# Redesigning a minibinder against a BsuPI domain protein

The target is a bacterial intracellular proteinase inhibitor BsuPI domain-containing protein: MLRKRLFFFLLAATFVVAGCGQSSLKLVKAEFAESVKGLNDYVVAERTTFKSGETINIYVQVQGLQSDPDGDKFTSWPIETVKVRDSKGRLLFTQKAFSDMKTYDEKQTEFVLPFQVTLTGEKGPYRIEGIVEDGITGERLTFELGLMLE

The starting design is a 66-residue minibinder: MLLSVEFLKELKKLIKKSGSKITKILAELQNSSSSWVSFEDENGDVYYVEAYDKKDLEVIKELLKE

The binder's first strand pairs, backbone to backbone, with the target from Gln116 to Gly121. Its second and third strands lie against the target from Arg90 to Ala97, covering hydrophobic Leu92 and Phe93. Throughout, residues numbered above 66 are the target's, and the rest are the binder's.

Every structure and binding effect here is computed, not measured. Each mutant is made from, and compared with, the best design so far, called the baseline.

## K17E+L29F+W36I+S38A

Binder Leu29, in the first strand, rests on target Val82, Phe93 and Phe115. In the second strand, Trp36 covers Phe93 and Gln95 to Ala97, and Ser38 hydrogen-bonds to Leu92's backbone. Helical Lys17 has no lasting contact. After these substitutions, is the binder predicted to bind more or less avidly?

Less avidly, it seems, and the baseline stays. No reliable pose emerges, so the contacts cannot assign blame, though alanine necessarily lacks Ser38's hydrogen-bonding hydroxyl.

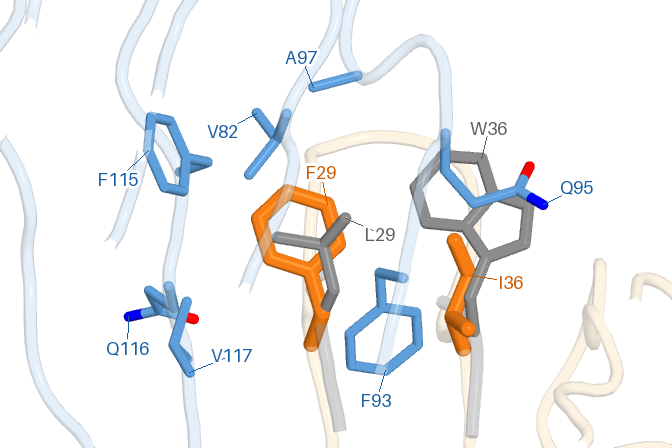
L29F+W36I laid onto the baseline pose near target Val82, Phe93 and Phe115, with old side chains gray, new ones orange and target residues blue. Here and below, any dashes link polar atoms that lie close in one sampled model; some don't hold up in repeat predictions, and the text doesn't count them.

## L26A

Binder Leu26, in the first strand, leans on target Leu92 while its backbone pairs with Thr120 and Gly121. Is L26A predicted to strengthen or weaken binding?

Predicted to weaken it greatly, so it is discarded. The binder cannot be placed with confidence. Alanine is probably too short to reach Leu92, and that packing may steady the strand pairing.

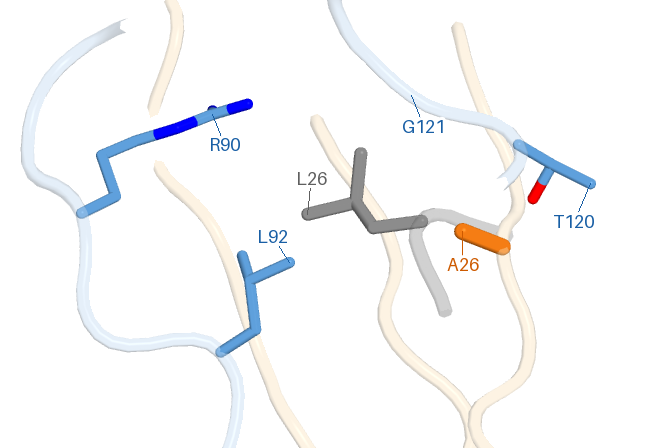
L26A laid onto the baseline pose near target Leu92, Thr120 and Gly121.

## L2I+L26E+E40D+Y48R

Binder Leu26 touches target Leu92, second-strand Glu40 forms a salt bridge with Arg90, and third-strand Tyr48 lies on Phe93 and Gln95. Helical Leu2 has no steady partner. How does this set rate for predicted binding?

Very harmful, most likely, and it is dropped. The pose is uncertain. A charge beside hydrophobic Leu92 and a shorter reach toward Arg90 are plausible causes, but neither is isolated.

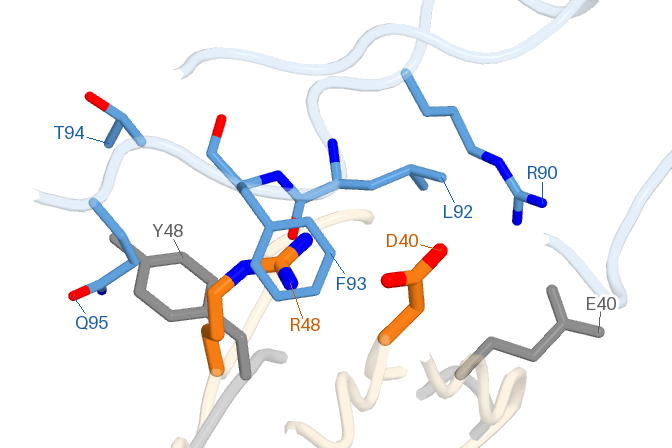
E40D+Y48R laid onto the baseline pose near target Arg90, Phe93 and Gln95.

## L29M+W36V

Binder Leu29 sits among target Val82, Phe93 and Phe115, while Trp36 spreads over Phe93 and Gln95 to Ala97, hydrogen-bonding to Gln95. Would this mutant hurt the binder's grip?

No, it is predicted to improve it, and it becomes the baseline. Met29 keeps leucine's partners and adds Gln95, Ala97 and Val117. Val36 touches only Phe93 and Gln95, and binder Gln30 loses its pairing with Gln116. Flexible methionine may fill this hydrophobic patch better beside a smaller neighbor, though the two effects cannot be separated.

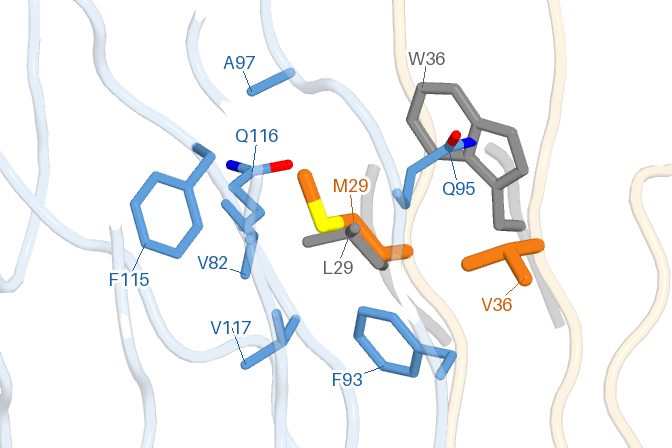
L29M+W36V among target Val82, Phe93, Gln95, Phe115 and Val117.

## S18T+N43K+Y48E

Binder Tyr48 now lies against target Leu92 and Phe93. Helical Ser18 and loop residue Asn43 make no lasting contact. In your opinion, do these substitutions push predicted affinity up or down?

Neither direction, it seems, so the baseline stays. Glu48 keeps Phe93 but loses Leu92, and the other two remain disengaged. The tyrosine ring may have been contributing little.

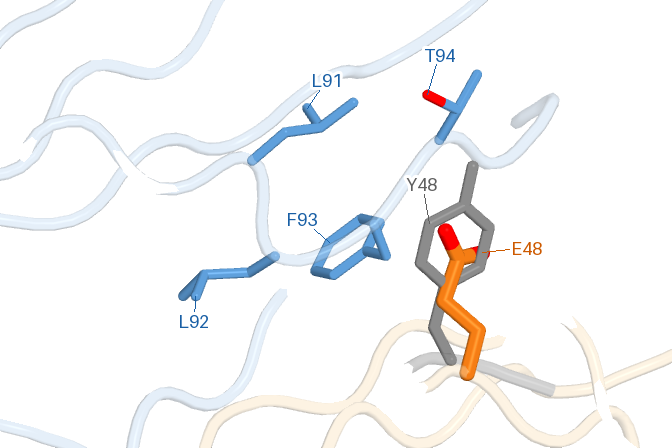
Y48E beside target Leu91 to Thr94.

## I25F+V46Q+E50S

Binder Ile25, in the first strand, bonds through its backbone to target Thr120. In the third strand, Val46 meets Arg90 and Leu92, and Glu50 grazes Gln95. Can you tell whether this mutant damages the interface?

Yes, predicted binding likely suffers, and it is set aside. Phe25 keeps its bond, Gln46 adds one to Leu92's backbone and Ser50 bonds to Gln95, but binder Gly44 loses its bond to Arg90. The new hydrogen bonds may not repay the cost of taking polar groups out of water.

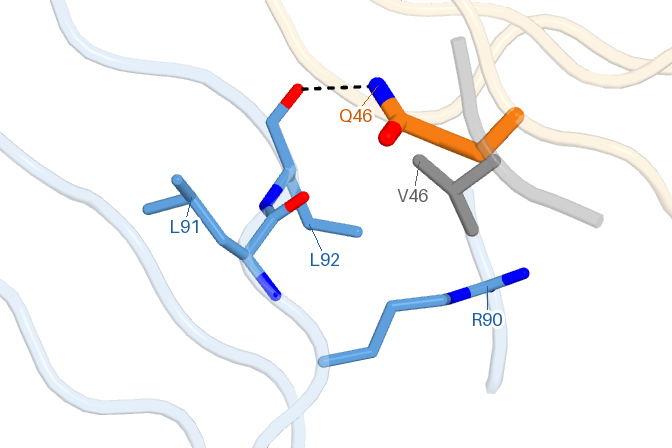
V46Q beside target Arg90, Leu91 and Leu92.

## M29H

Binder Met29 reaches target Val82, Phe93, Gln95, Ala97, Phe115 and Val117. After M29H, should we expect more or less avid binding?

Less avid, the prediction suggests, so methionine stays. His29 hydrogen-bonds to Gln95 but leaves Val82, Ala97 and Phe115. The strand pairing also slips, putting binder Glu28 opposite Thr120 and Gln30 opposite Thr118. A rigid, polar ring probably suits this greasy patch poorly.

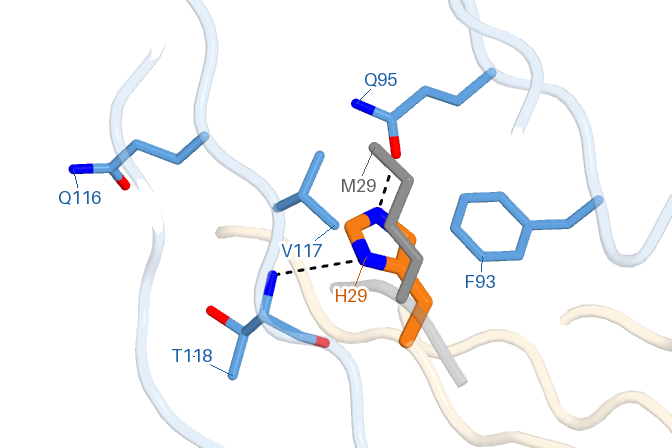
M29H near target Phe93, Gln95 and Val117, with the old binder laid onto the new pose.

## L14A

Binder Leu14 lies in the helix, without steady target contact. Is L14A predicted to strengthen or weaken binding?

Neither; predicted binding stays about the same, and the baseline is retained. Ala14 is equally uninvolved in the interface, which probably explains the tolerance.

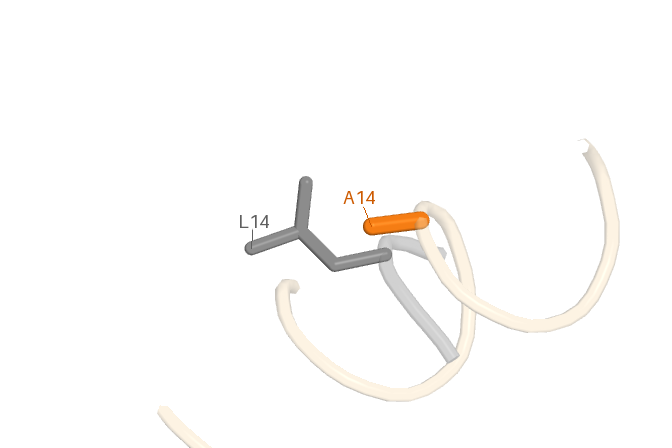
L14A with the old binder laid onto the new pose and no target residue nearby.

## I25V+N31A+Y48W

Binder Ile25 offers its backbone to target Thr120, loop residue Asn31 touches Ala97 and bonds to Lys96's backbone, and Tyr48 covers Leu92 and Phe93. How would you rate this combination?

Most likely beneficial to predicted binding, and it becomes the baseline. Trp48 spans Leu91 to Thr94 and bonds to Thr94's backbone. Val25 keeps Thr120, Ala31 keeps Ala97, and binder Gln30 and Ser32 gain backbone pairing with Gln116 and Ala97, respectively. Both the broader ring and a better-seated loop may contribute.

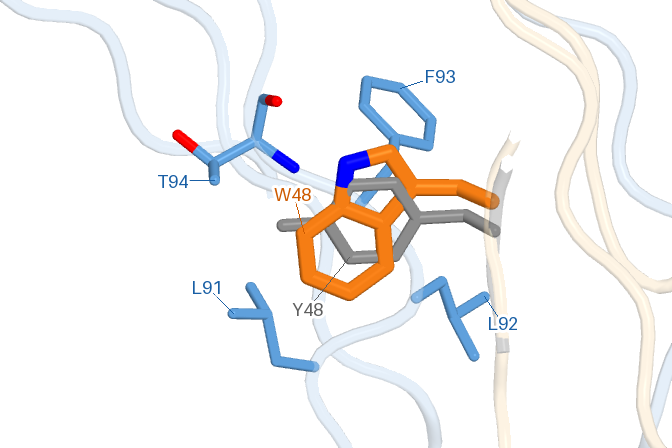
Y48W beside target Leu91 to Thr94.

## L3E+E6K+S34G+S35F

Binder Ser34, in the loop, hydrogen-bonds to target Gln95 and Lys96's backbone, while second-strand Ser35 brushes Gln95. Helical Leu3 and Glu6 lack steady contacts. Would this mutant hurt the binder's grip?

No, the modelled grip improves, and all four substitutions carry forward. None of the new residues steadily touches the target. Binder Ala31 gains Phe115, while Ser33 and Trp48 lose bonds to Asp100 and Thr94, respectively. These contacts do not readily explain the gain.

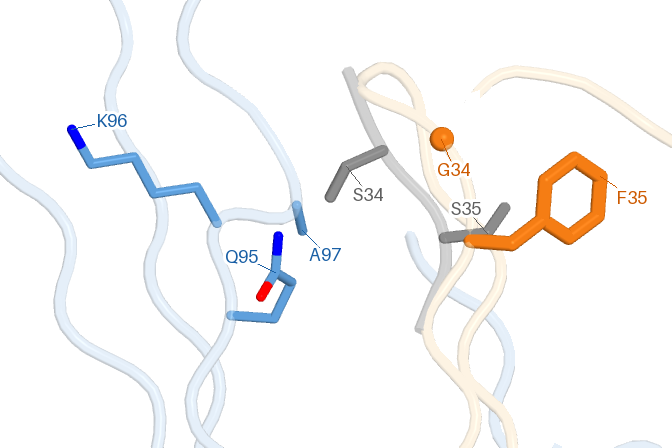
S34G+S35F near target Gln95, Lys96 and Ala97.

## S38N+E50W

Binder Ser38 touches target Leu92 and bonds to its backbone, while Glu50 now lies against Gln95 and bonds to it. Do you expect this pair to push affinity up or down?

Sharply down, by prediction, so it is rejected. No dependable pose is found. Both replacements are larger and may crowd close polar contacts.

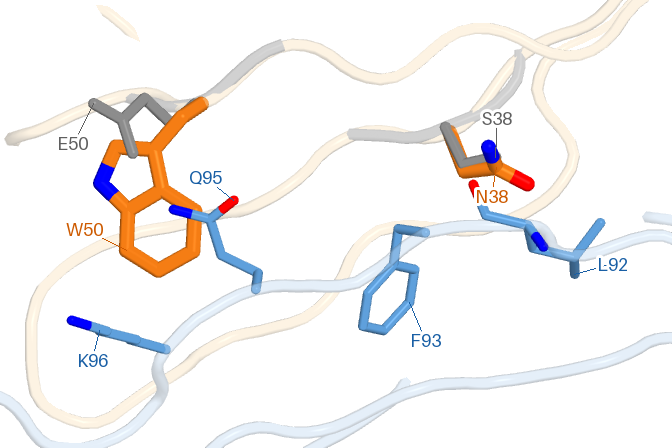
S38N+E50W laid onto the baseline pose near target Leu92, Phe93 and Gln95.

## S38A

This substitution removes only the hydroxyl of binder Ser38, the residue hydrogen-bonded to target Leu92's backbone. Does it damage the interface?

Yes, modelled binding likely suffers, and serine stays. Ala38 still touches Leu92 but loses the hydrogen bond, and binder Ser33 loses one to Ser99. The hydroxyl probably satisfies a target backbone group that the binder shields from water.

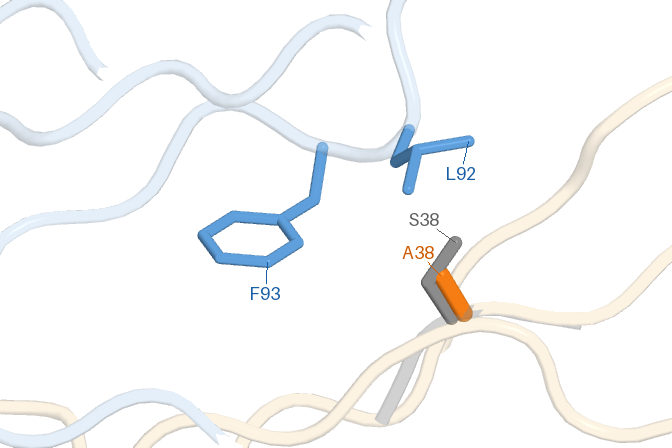
S38A beside target Leu92 and Phe93.

## E28K+S32N+V46G+E50Y

Binder Glu28, in the first strand, pairs with target Thr118, and loop residue Ser32 meets Ala97, Phe98 and Lys102. Val46 rests on Arg90 and Leu92, and Glu50 bonds to Gln95. Does this mutant bind more or less avidly?

Far less avidly, the prediction suggests, and it is dropped. Lys28 and Asn32 preserve their contacts, and Tyr50 touches Gln95 and bonds to Thr94's backbone. Gly46, however, loses Leu92 and scarcely reaches Arg90. Glycine may leave a gap and loosen the strand, though it is not tested alone.

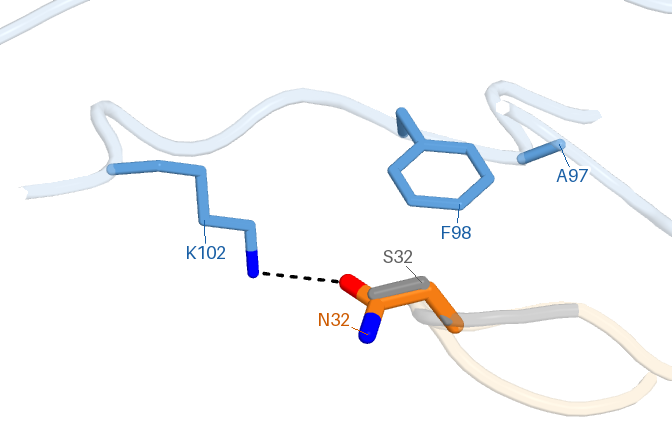
S32N beside target Ala97, Phe98 and Lys102.

## K65F

Binder Lys65 sits in a loop near the chain's end, with no lasting target contact. Is K65F predicted to strengthen or weaken binding?

Predicted to strengthen it, making this the baseline. Phe65 has no steady target partner either. Binder Ser33 trades a hydrogen bond to Ser99 for one to Asp100 and settles against Ser99. Any effect is presumably indirect, and the contacts leave its cause unclear.

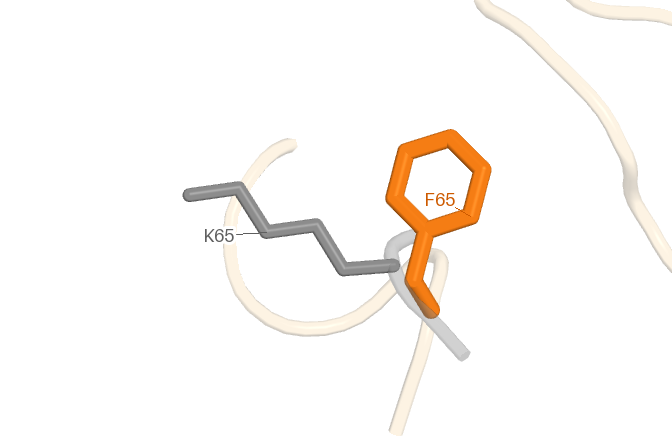
K65F, with no target residue close enough to draw.

## Q30R+S33A

Binder Gln30, in the first strand, pairs with target Gln116. Loop residue Ser33 pairs with Ala97, touches Phe98 and hydrogen-bonds to Asp100 and Ser99's backbone. How do these substitutions rate for predicted binding?

Neutral, most likely, so the baseline stands. Both backbone pairings survive, and Ala33 lies along Ala97 to Ser99 without serine's other hydrogen bonds. These positions seem to work mainly through their backbones.

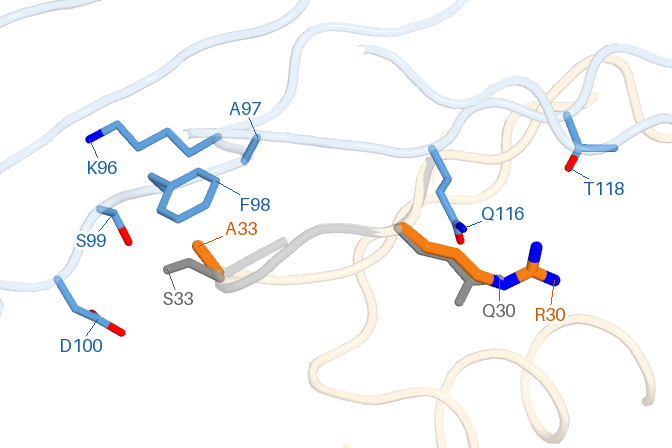
Q30R+S33A near target Ala97 to Asp100 and Gln116.

## E28F+V46I

Binder Glu28 pairs with target Thr118, and Val46 fits against Arg90 and Leu92. Would these more hydrophobic replacements hurt the binder's grip?

Yes, predicted binding weakens greatly, and neither is kept. Phe28 adds packing against Thr118, Ile46 retains valine's partners, and binder Ser33 rearranges, losing Phe98 and Asp100. The contacts do not clearly account for so large a drop.

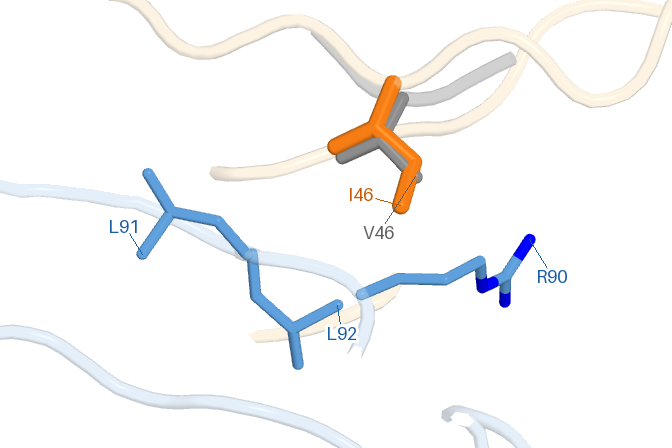
V46I beside target Arg90, Leu91 and Leu92.

## E28V+Q30M+F35Y+V46I

Binder Glu28 and Gln30 pair with target Thr118 and Gln116, Phe35 at most skims Gln95, and Val46 meets Arg90 and Leu92. In your view, does predicted affinity go up or down?

Far down, leaving the baseline unchanged. The pairings persist, Met30 adds packing against Gln116, Tyr35 has no steady contact and Ile46 keeps its partners. Binder Ser33 again loses Phe98 and Asp100. Like the previous mutant, this one removes Glu28 and enlarges Val46, so either change could be responsible.

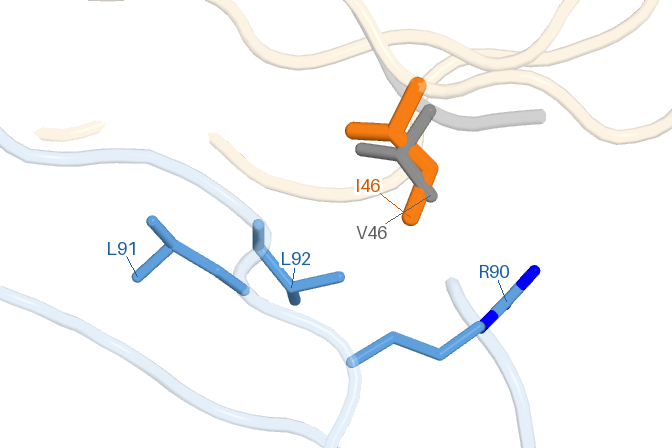
V46I in this combination, near target Arg90, Leu91 and Leu92.

## What the predictions favor

The best design is the baseline reached with K65F, predicted to bind far better than the start: MLESVKFLKELKKLIKKSGSKITKVLAEMQASSGFVVSFEDENGDVYWVEAYDKKDLEVIKELLFE

It carries L3E+E6K+I25V+L29M+N31A+S34G+S35F+W36V+Y48W+K65F, and its interface is modelled with confidence.

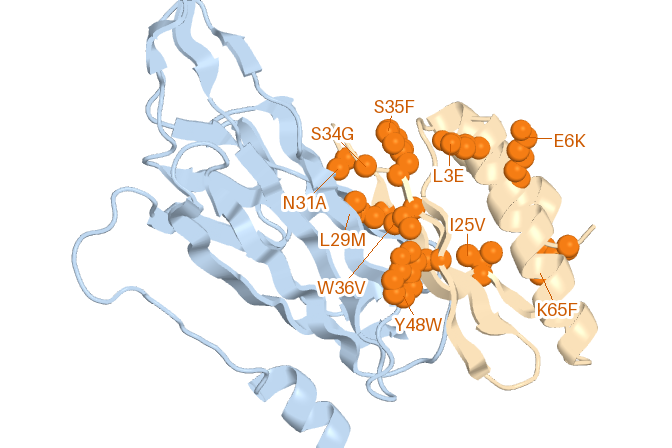
The whole final complex, with the target pale blue, the binder pale orange and side chains that differ from the start as orange spheres.

The predictions favor a binder strand paired along target Gln116 to Gly121, backed by hydrophobic side chains: leucine at 26 against Leu92, and flexible methionine at 29 among Val82, Phe93, Phe115 and Val117. They also favor a small hydroxyl at 38 for Leu92's backbone. Broad tryptophan at 48, compact valine at 36 and alanine at 31 are supported only in combinations.

Binder Glu28, Glu40, Val46 and Glu50 are prudent to keep: Glu40 and Val46 meet target Arg90, Glu50 meets Gln95, and every mutant altering any of the four fares worse, though always alongside other substitutions. Positions 14, 30 and 33 appear more forgiving. The predictions argue against shortening Leu26, placing a polar ring at 29, removing Ser38's hydroxyl, or assuming that extra bulk or an extra hydrogen bond will improve binding by itself.